Side-chain changes in a minibinder designed against a PemK/MazF family toxin

The target, a type II toxin-antitoxin system PemK/MazF family toxin from Candidatus Desantisbacteria: MQYMITFRQGEVIFVPFPFSDQTTAKQRPAVIVSSNEYNSSRADVIIAAITSVVRVIWIGDYRLRDWKEAGLVKPSVAKATLATIDKDMIKRKLGILTQTDLDGLSKSLIKVIEFKRV

The starting design, a 94-residue minibinder: QEEAAFELTEEQFENILIQLFPDGDEDGDGVSLDDILESLKELYSKSDYRRLKKLFTRVFAQFPKDKEGRIGSSQYPEIRAKLSEEFAEMRRRQ

Predicted starting complex, target first:
Amino acid sequence: MQYMITFRQGEVIFVPFPFSDQTTAKQRPAVIVSSNEYNSSRADVIIAAITSVVRVIWIGDYRLRDWKEAGLVKPSVAKATLATIDKDMIKRKLGILTQTDLDGLSKSLIKVIEFKRV
Amino acid sequence: QEEAAFELTEEQFENILIQLFPDGDEDGDGVSLDDILESLKELYSKSDYRRLKKLFTRVFAQFPKDKEGRIGSSQYPEIRAKLSEEFAEMRRRQ
Repeated sequence: MQYMITFRQGEVIFVPFPFSDQTTAKQRPAVIVSSNEYNSSRADVIIAAITSVVRVIWIGDYRLRDWKEAGLVKPSVAKATLATIDKDMIKRKLGILTQTDLDGLSKSLIKVIEFKRV
Repeated sequence: QEEAAFELTEEQFENILIQLFPDGDEDGDGVSLDDILESLKELYSKSDYRRLKKLFTRVFAQFPKDKEGRIGSSQYPEIRAKLSEEFAEMRRRQ
């Protein structure tokens, strides 16, 4: 079973991730943010983009503390740039976020997508 | 004291290589040895860095470079393959 990949929340993956109308997508790091219940029951996962640029921080950006432990090669930011992708698009698992960074990312994304009752 | 084996597996090294030399980067400026060594210096212990520096320096010397010392993205698959092969040989000697 050399290419069976289970997909869990917080896993850092390498995917072709088109940020524009380009026909060729650069492979980039991303983190699975969908829950394990979602991931186990569907053909897709929901991911957040990861970039290596840290000059500008926008609302919903989370600077990874433990990027080295997560398998990344540069200081990195997880962004509120979300996508739903087919599991077949995932080319490689790079690592997994530490609990500290998963918690931090959760708090950051809540600021962007939290719904409030009226 | 005795030189320890690399903590990196071949798979982990390949994960690093695809991030340093990514597919689909045709619009990029390319990558220099100095850029790579700066990243490796942050990632690894001094002992591992020293060995990896020798490996990357030797392999980079085999590839054409522009005026700024960068290899272009068209070379990325080949340099990844060469680095992966030489890393695997380095590990087997341990």

The site on the target combined the hydrophobic F14, W67, V73 and L94 with the basic K26, K68 and R92. The binder's first helix brought N15, I16, I18, Q19 and L20 to it, the following loop supplied P22, D23 and D25, and the second helix added E42 and L43.

All structures and binding outcomes here came from computation, and none from experiment. Each variant was compared with the parent sequence, meaning the best design up to that point.

We began in the binder's loop with D23E, and this variant was predicted to bind more strongly than the parent sequence. Both residues made a backbone-to-backbone hydrogen bond with target Q27, while binder N15 lost its bond to the backbone of target K93. Those contacts did not explain the gain. D23E was carried forward.

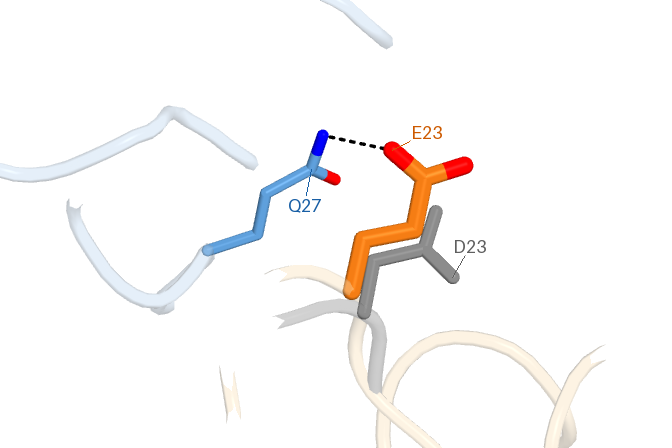
D23E beside target Q27, with the old side chain in gray, the new one in orange and target residues in blue. Dashes in these pictures mark polar contacts in a single prediction; only those that persist from model to model count as bonds in the text.

The sequence containing I18V+G28D+E42G was predicted to bind far more loosely, and could not be placed reliably on the target. Binder I18 had rested against target F14 and R92, and binder E42 against target W67 and P75, while G28 had made no steady contact. Glycine may have cost the second helix both contact and stability, but the three mutations shared the result.

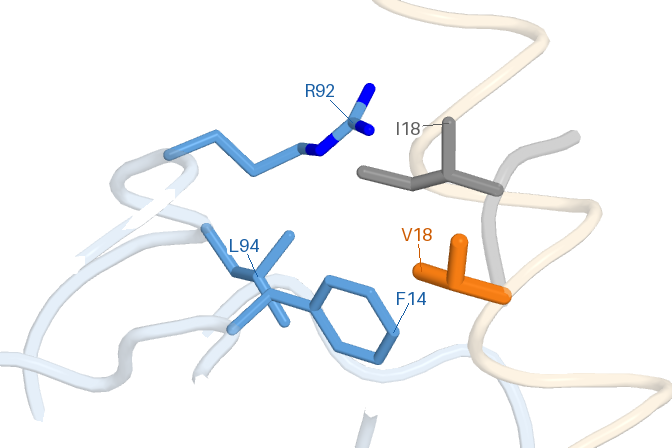
I18V with target F14, R92 and L94.

G28D alone gave a worse predicted binder, again with an uncertain placement. Since this loop glycine had no lasting partner on the target, it may have mattered for the loop's shape: glycine allows backbone angles that other residues adopt less readily.

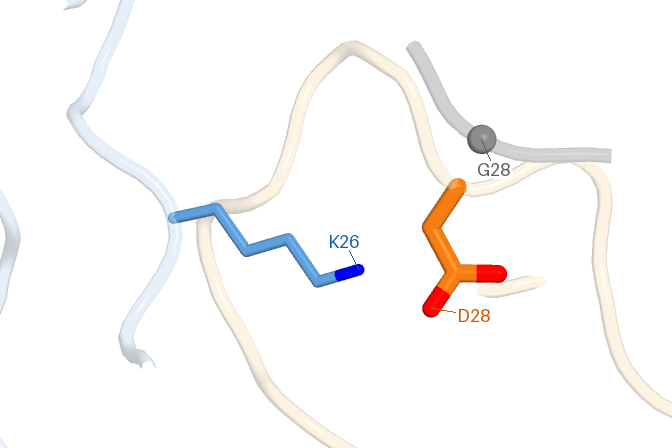
G28D, laid onto the earlier design's pose, near target K26.

With E23D+D25A+S39I, the modelled association seemed to hold. Binder D23 kept the backbone bond to target Q27, but A25 gave up the salt bridge to target K26. On the second helix, I39 settled against target V73, which serine had only grazed. A hydrophobic gain may have offset a charged loss, and the parent sequence stayed.

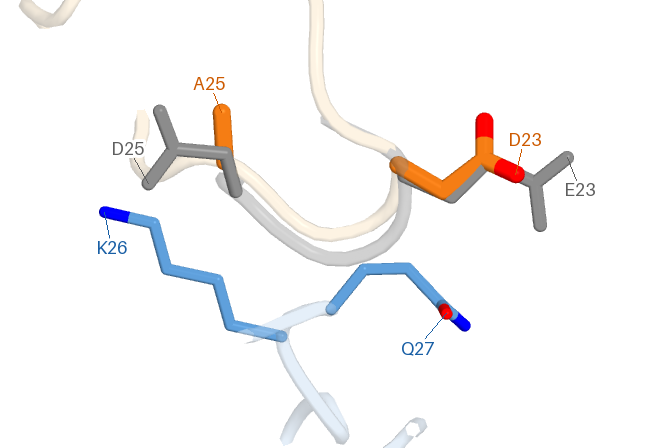
E23D and D25A with target K26 and Q27.

Q19D+E23G+S39D pushed predicted binding sharply downward, leaving no trustworthy model of the complex. Binder Q19, on the first helix, had lain against target F14, V73 and L94 while hydrogen bonding to the backbone of target G71 and V73. Aspartate is shorter and lacks the amide's hydrogen bond donor, so it seemed a poor substitute, although the added loop glycine and the charge near target V73 could also have hurt.

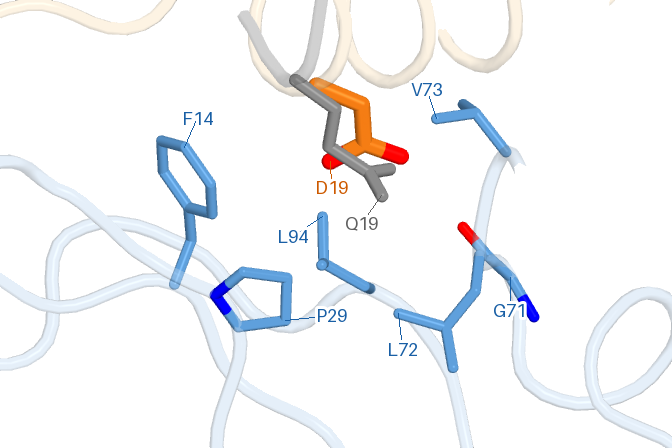
Q19D, laid onto the earlier design's pose, among target F14, P29, G71, L72, V73 and L94.

For E14R+E23A+E26D, the computed result was a loss relative to the parent sequence. On the binder's first helix, R14 brought a positive charge against target R92, which glutamate had only brushed, and binder N15 lost its hydrogen bond to that arginine. Repulsion was a plausible cause. In the loop, A23 kept the backbone bond to target Q27, and D26 merely skimmed target T23 and T24.

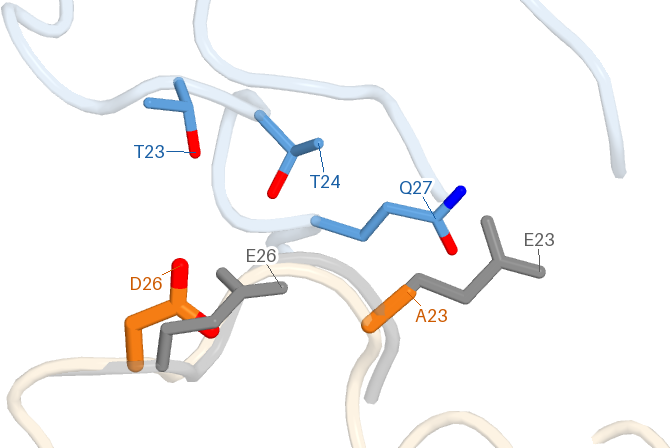
E23A and E26D with target T23, T24 and Q27.

The E42R variant was predicted to bind much less strongly than the parent sequence, and its position on the target was unresolved. Binder E42 had leaned on target W67 and P75 and bonded through its backbone to target K68. With target K68 and K74 nearby, a long, positive side chain was probably unwelcome.

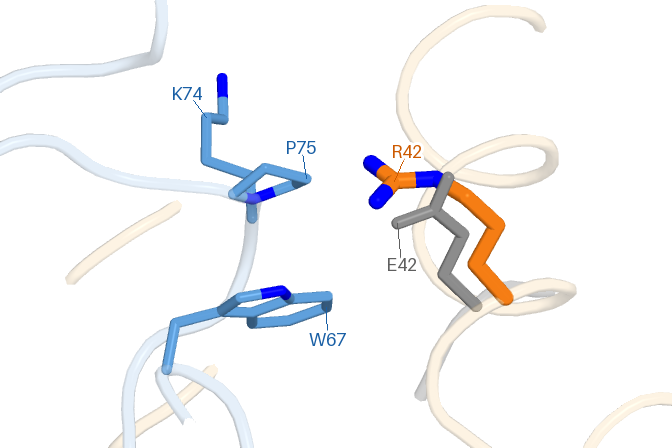
E42R, laid onto the earlier design's pose, with target W67, K74 and P75.

The sequence containing N15T+Q19S+E23Q was also expected to bind far more loosely, with no dependable placement. Binder N15 had hydrogen bonded to target R92 and touched target L94, and Q19 had reached the backbone of target G71 and V73. Threonine and serine may have been too short to replace these amides, but neither was tested alone.

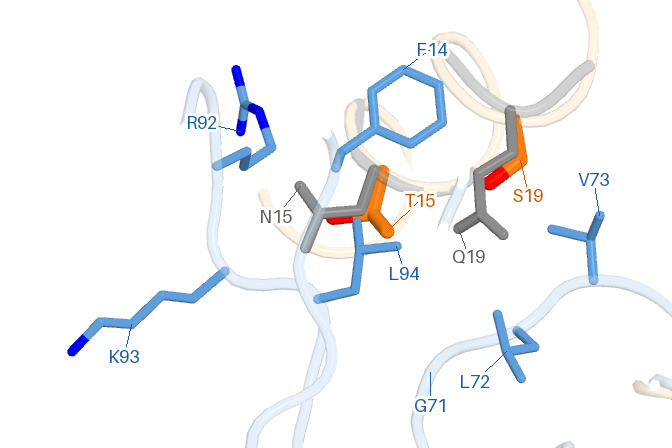
Q19S and N15T with target F14, G71, L72, V73, R92, K93 and L94.

I18F+D25Y+L43M made a much worse predicted binder, whose arrangement on the target was unclear. It put a bulky ring where binder I18 had met target F14 and R92, removed the acid paired with target K26, and replaced the leucine lying against target W67, K68 and V73. Crowding and the missing charge were both possible causes.

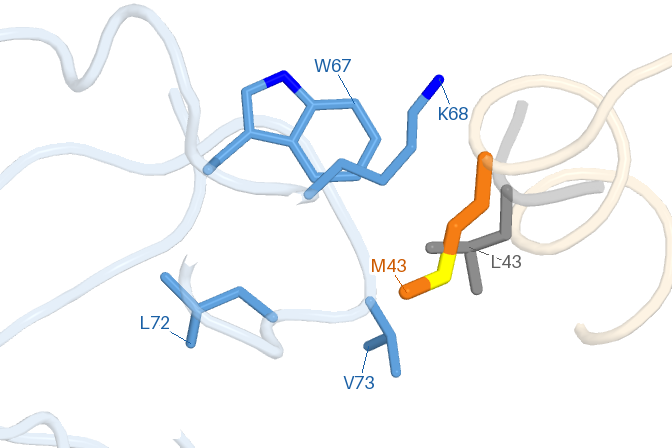
L43M with target W67, K68, L72 and V73.

With G24Q+E42I+L43G, the predicted association seemed about unchanged. Binder I42 still lay against target W67 and P75, and Q24 only skirted the target's loop. G43 lost the leucine's contacts but bonded through its backbone to target K68, which binder Y44 now touched. Binder N15 regained its bond to target K93, while E23 lost its bond to target Q27. These exchanges apparently balanced, and the mutations were not kept.

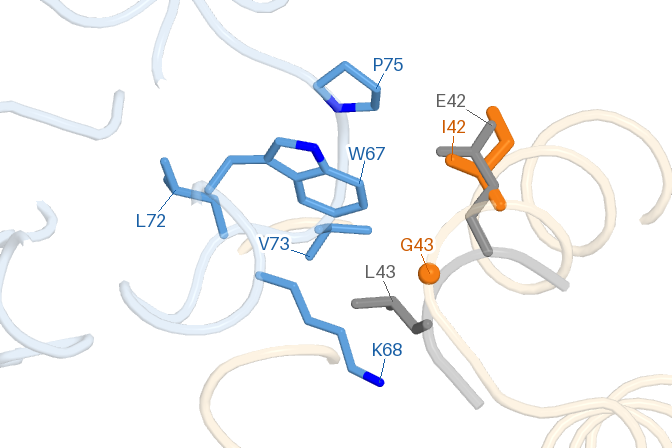
L43G and E42I with target W67, K68, L72, V73 and P75.

E3D+I18V+S39I pushed predicted binding upward. Binder V18 kept the contacts with target F14 and R92, I39 rested on target V73 where serine had hardly reached, and N15 recovered its bond to the backbone of target K93. Position 3 made no steady contact before or after. The added hydrophobic contact was an appealing explanation, though no variant isolated it. All three mutations entered the parent sequence.

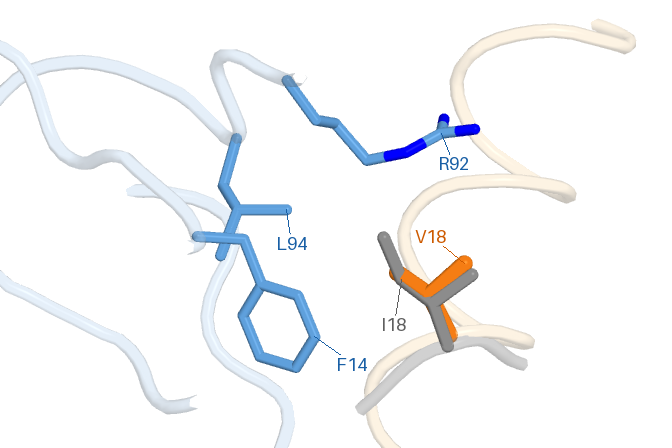
I18V with target F14, R92 and L94.

G28D was tried on this new parent sequence, and the computed result was a loss. Position 28 still had no steady target partner, yet binder P22 lost contact with target K26, E23 lost its bond to target Q27, and I39 left target V73. That pattern fitted an indirect effect through the loop's shape.

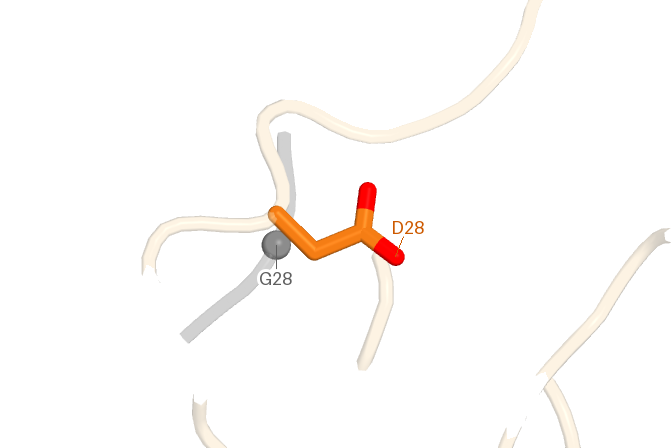
G28D, with no target residue close enough to be drawn.

The E14D variant was predicted to bind less strongly than the parent sequence. Both acids made only glancing contact with target R92, so the contacts offered no explanation. Aspartate's lower preference for helices may have unsettled the binder's first helix.

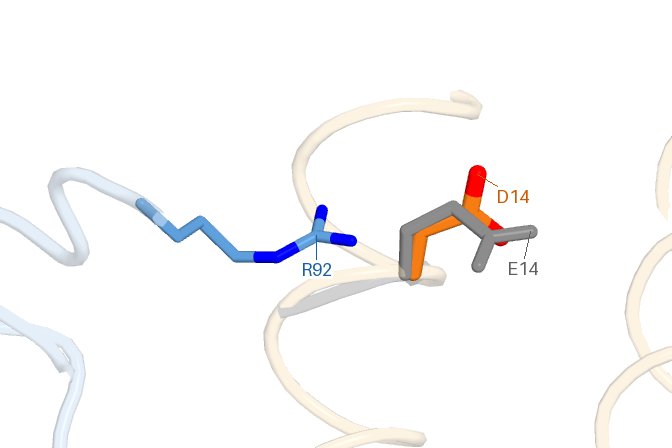
E14D beside target R92.

The sequence containing E23D+D25A+L43I bound more loosely in the prediction. Binder D23 retained the contacts with target Q27, but A25 lost the salt bridge to target K26, and I43 touched only target V73 where leucine had also reached W67 and K68. A new salt bridge from binder E42 to target K68 evidently did not compensate. The same two loop mutations had been tolerated earlier, when S39I arrived with them.

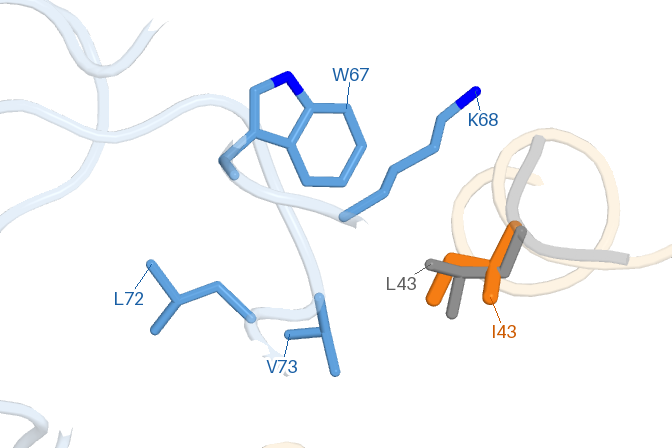
L43I with target W67, K68, L72 and V73.

V18L gave a far worse predicted binder than the parent sequence. Leucine touched the same target residues, F14 and R92, so the contacts did not account for the drop. Valine and isoleucine both branch next to the backbone, and that shape may have suited this spot on the first helix better.

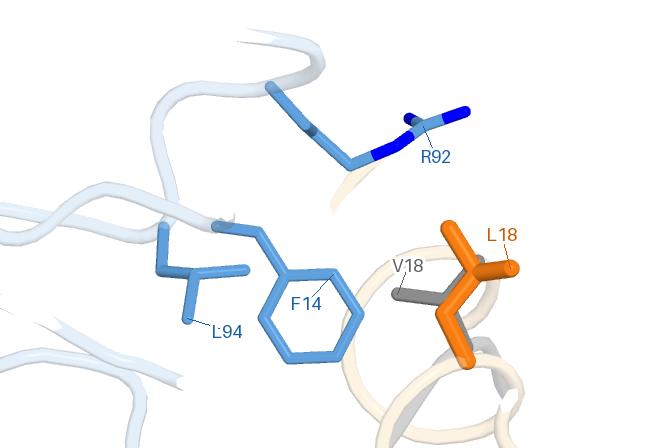
V18L with target F14, R92 and L94.

With L8A+G72E+M90L, the modelled association seemed to improve. None of these binder positions, two in loops and the last in the fourth helix, had a steady target contact before or after. Binder E42, however, gained contact and a salt bridge with target K68. A subtle change in the fold may have been responsible, and all three mutations were carried forward.

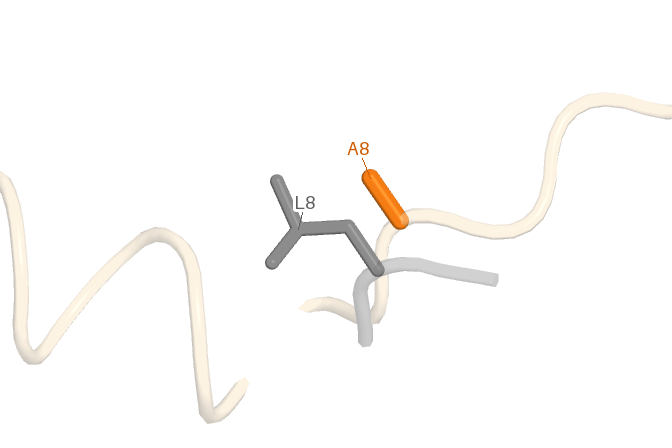
L8A, with no target residue close enough to be drawn.

E23D+G28D+L43I pushed predicted binding steeply downward, and the binder shifted on the target. Binder D23 lost the backbone bond and only brushed target Q27, while D28 made no steady contact. Binder I43 kept target V73 but lost W67, as did binder E42. The loop and second helix both appeared disturbed, and the parent sequence stayed.

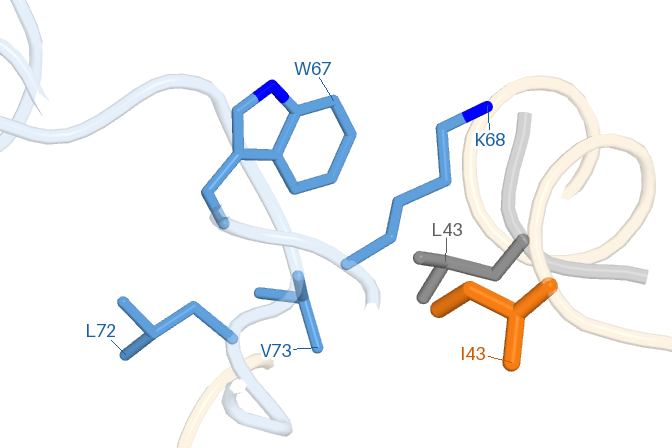
L43I with target W67, K68, L72 and V73.

The best design overall therefore carried E3D+L8A+I18V+D23E+S39I+G72E+M90L. It was predicted to bind far better than the starting design, with a confidently modelled interface.

Its sequence: QEDAAFEATEEQFENILVQLFPEGDEDGDGVSLDDILEILKELYSKSDYRRLKKLFTRVFAQFPKDKEGRIESSQYPEIRAKLSEEFAELRRRQ

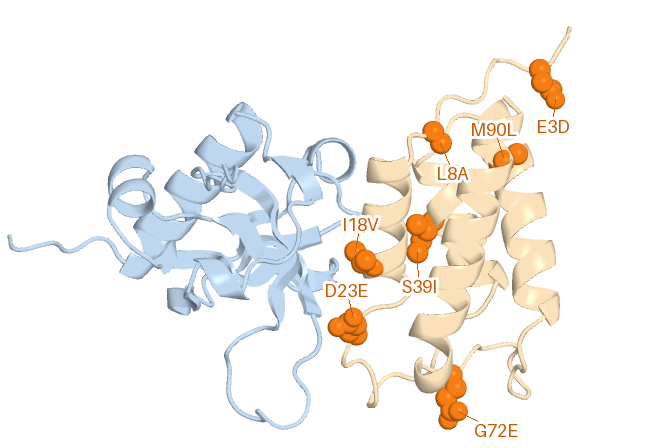
The final complex, with the target in pale blue, the binder in pale orange and side chains that differ from the start as orange spheres.

So what did this target want? On the binder's first helix, the predictions favored amides at N15 and Q19, bonding to target R92 and to the backbone of target K93, G71 and V73, although both were changed only in combinations. They favored a compact, branched residue at 18, against target F14 and R92, and hydrophobic I16, I39 and L43 around target V73, with L43 also reaching target W67. Glutamate was preferred at binder positions 14 and 23, the latter bonding through its backbone to target Q27. Binder D25 and E42 complemented target K26 and K68, though each could be replaced in one combination without a predicted loss, as could L43.

The predictions disfavored leucine at binder position 18, arginine at 42, aspartate at 14 and aspartate in place of G28. With less certainty, they also argued against arginine at 14, shorter residues at 15 and 19, and isoleucine at 43.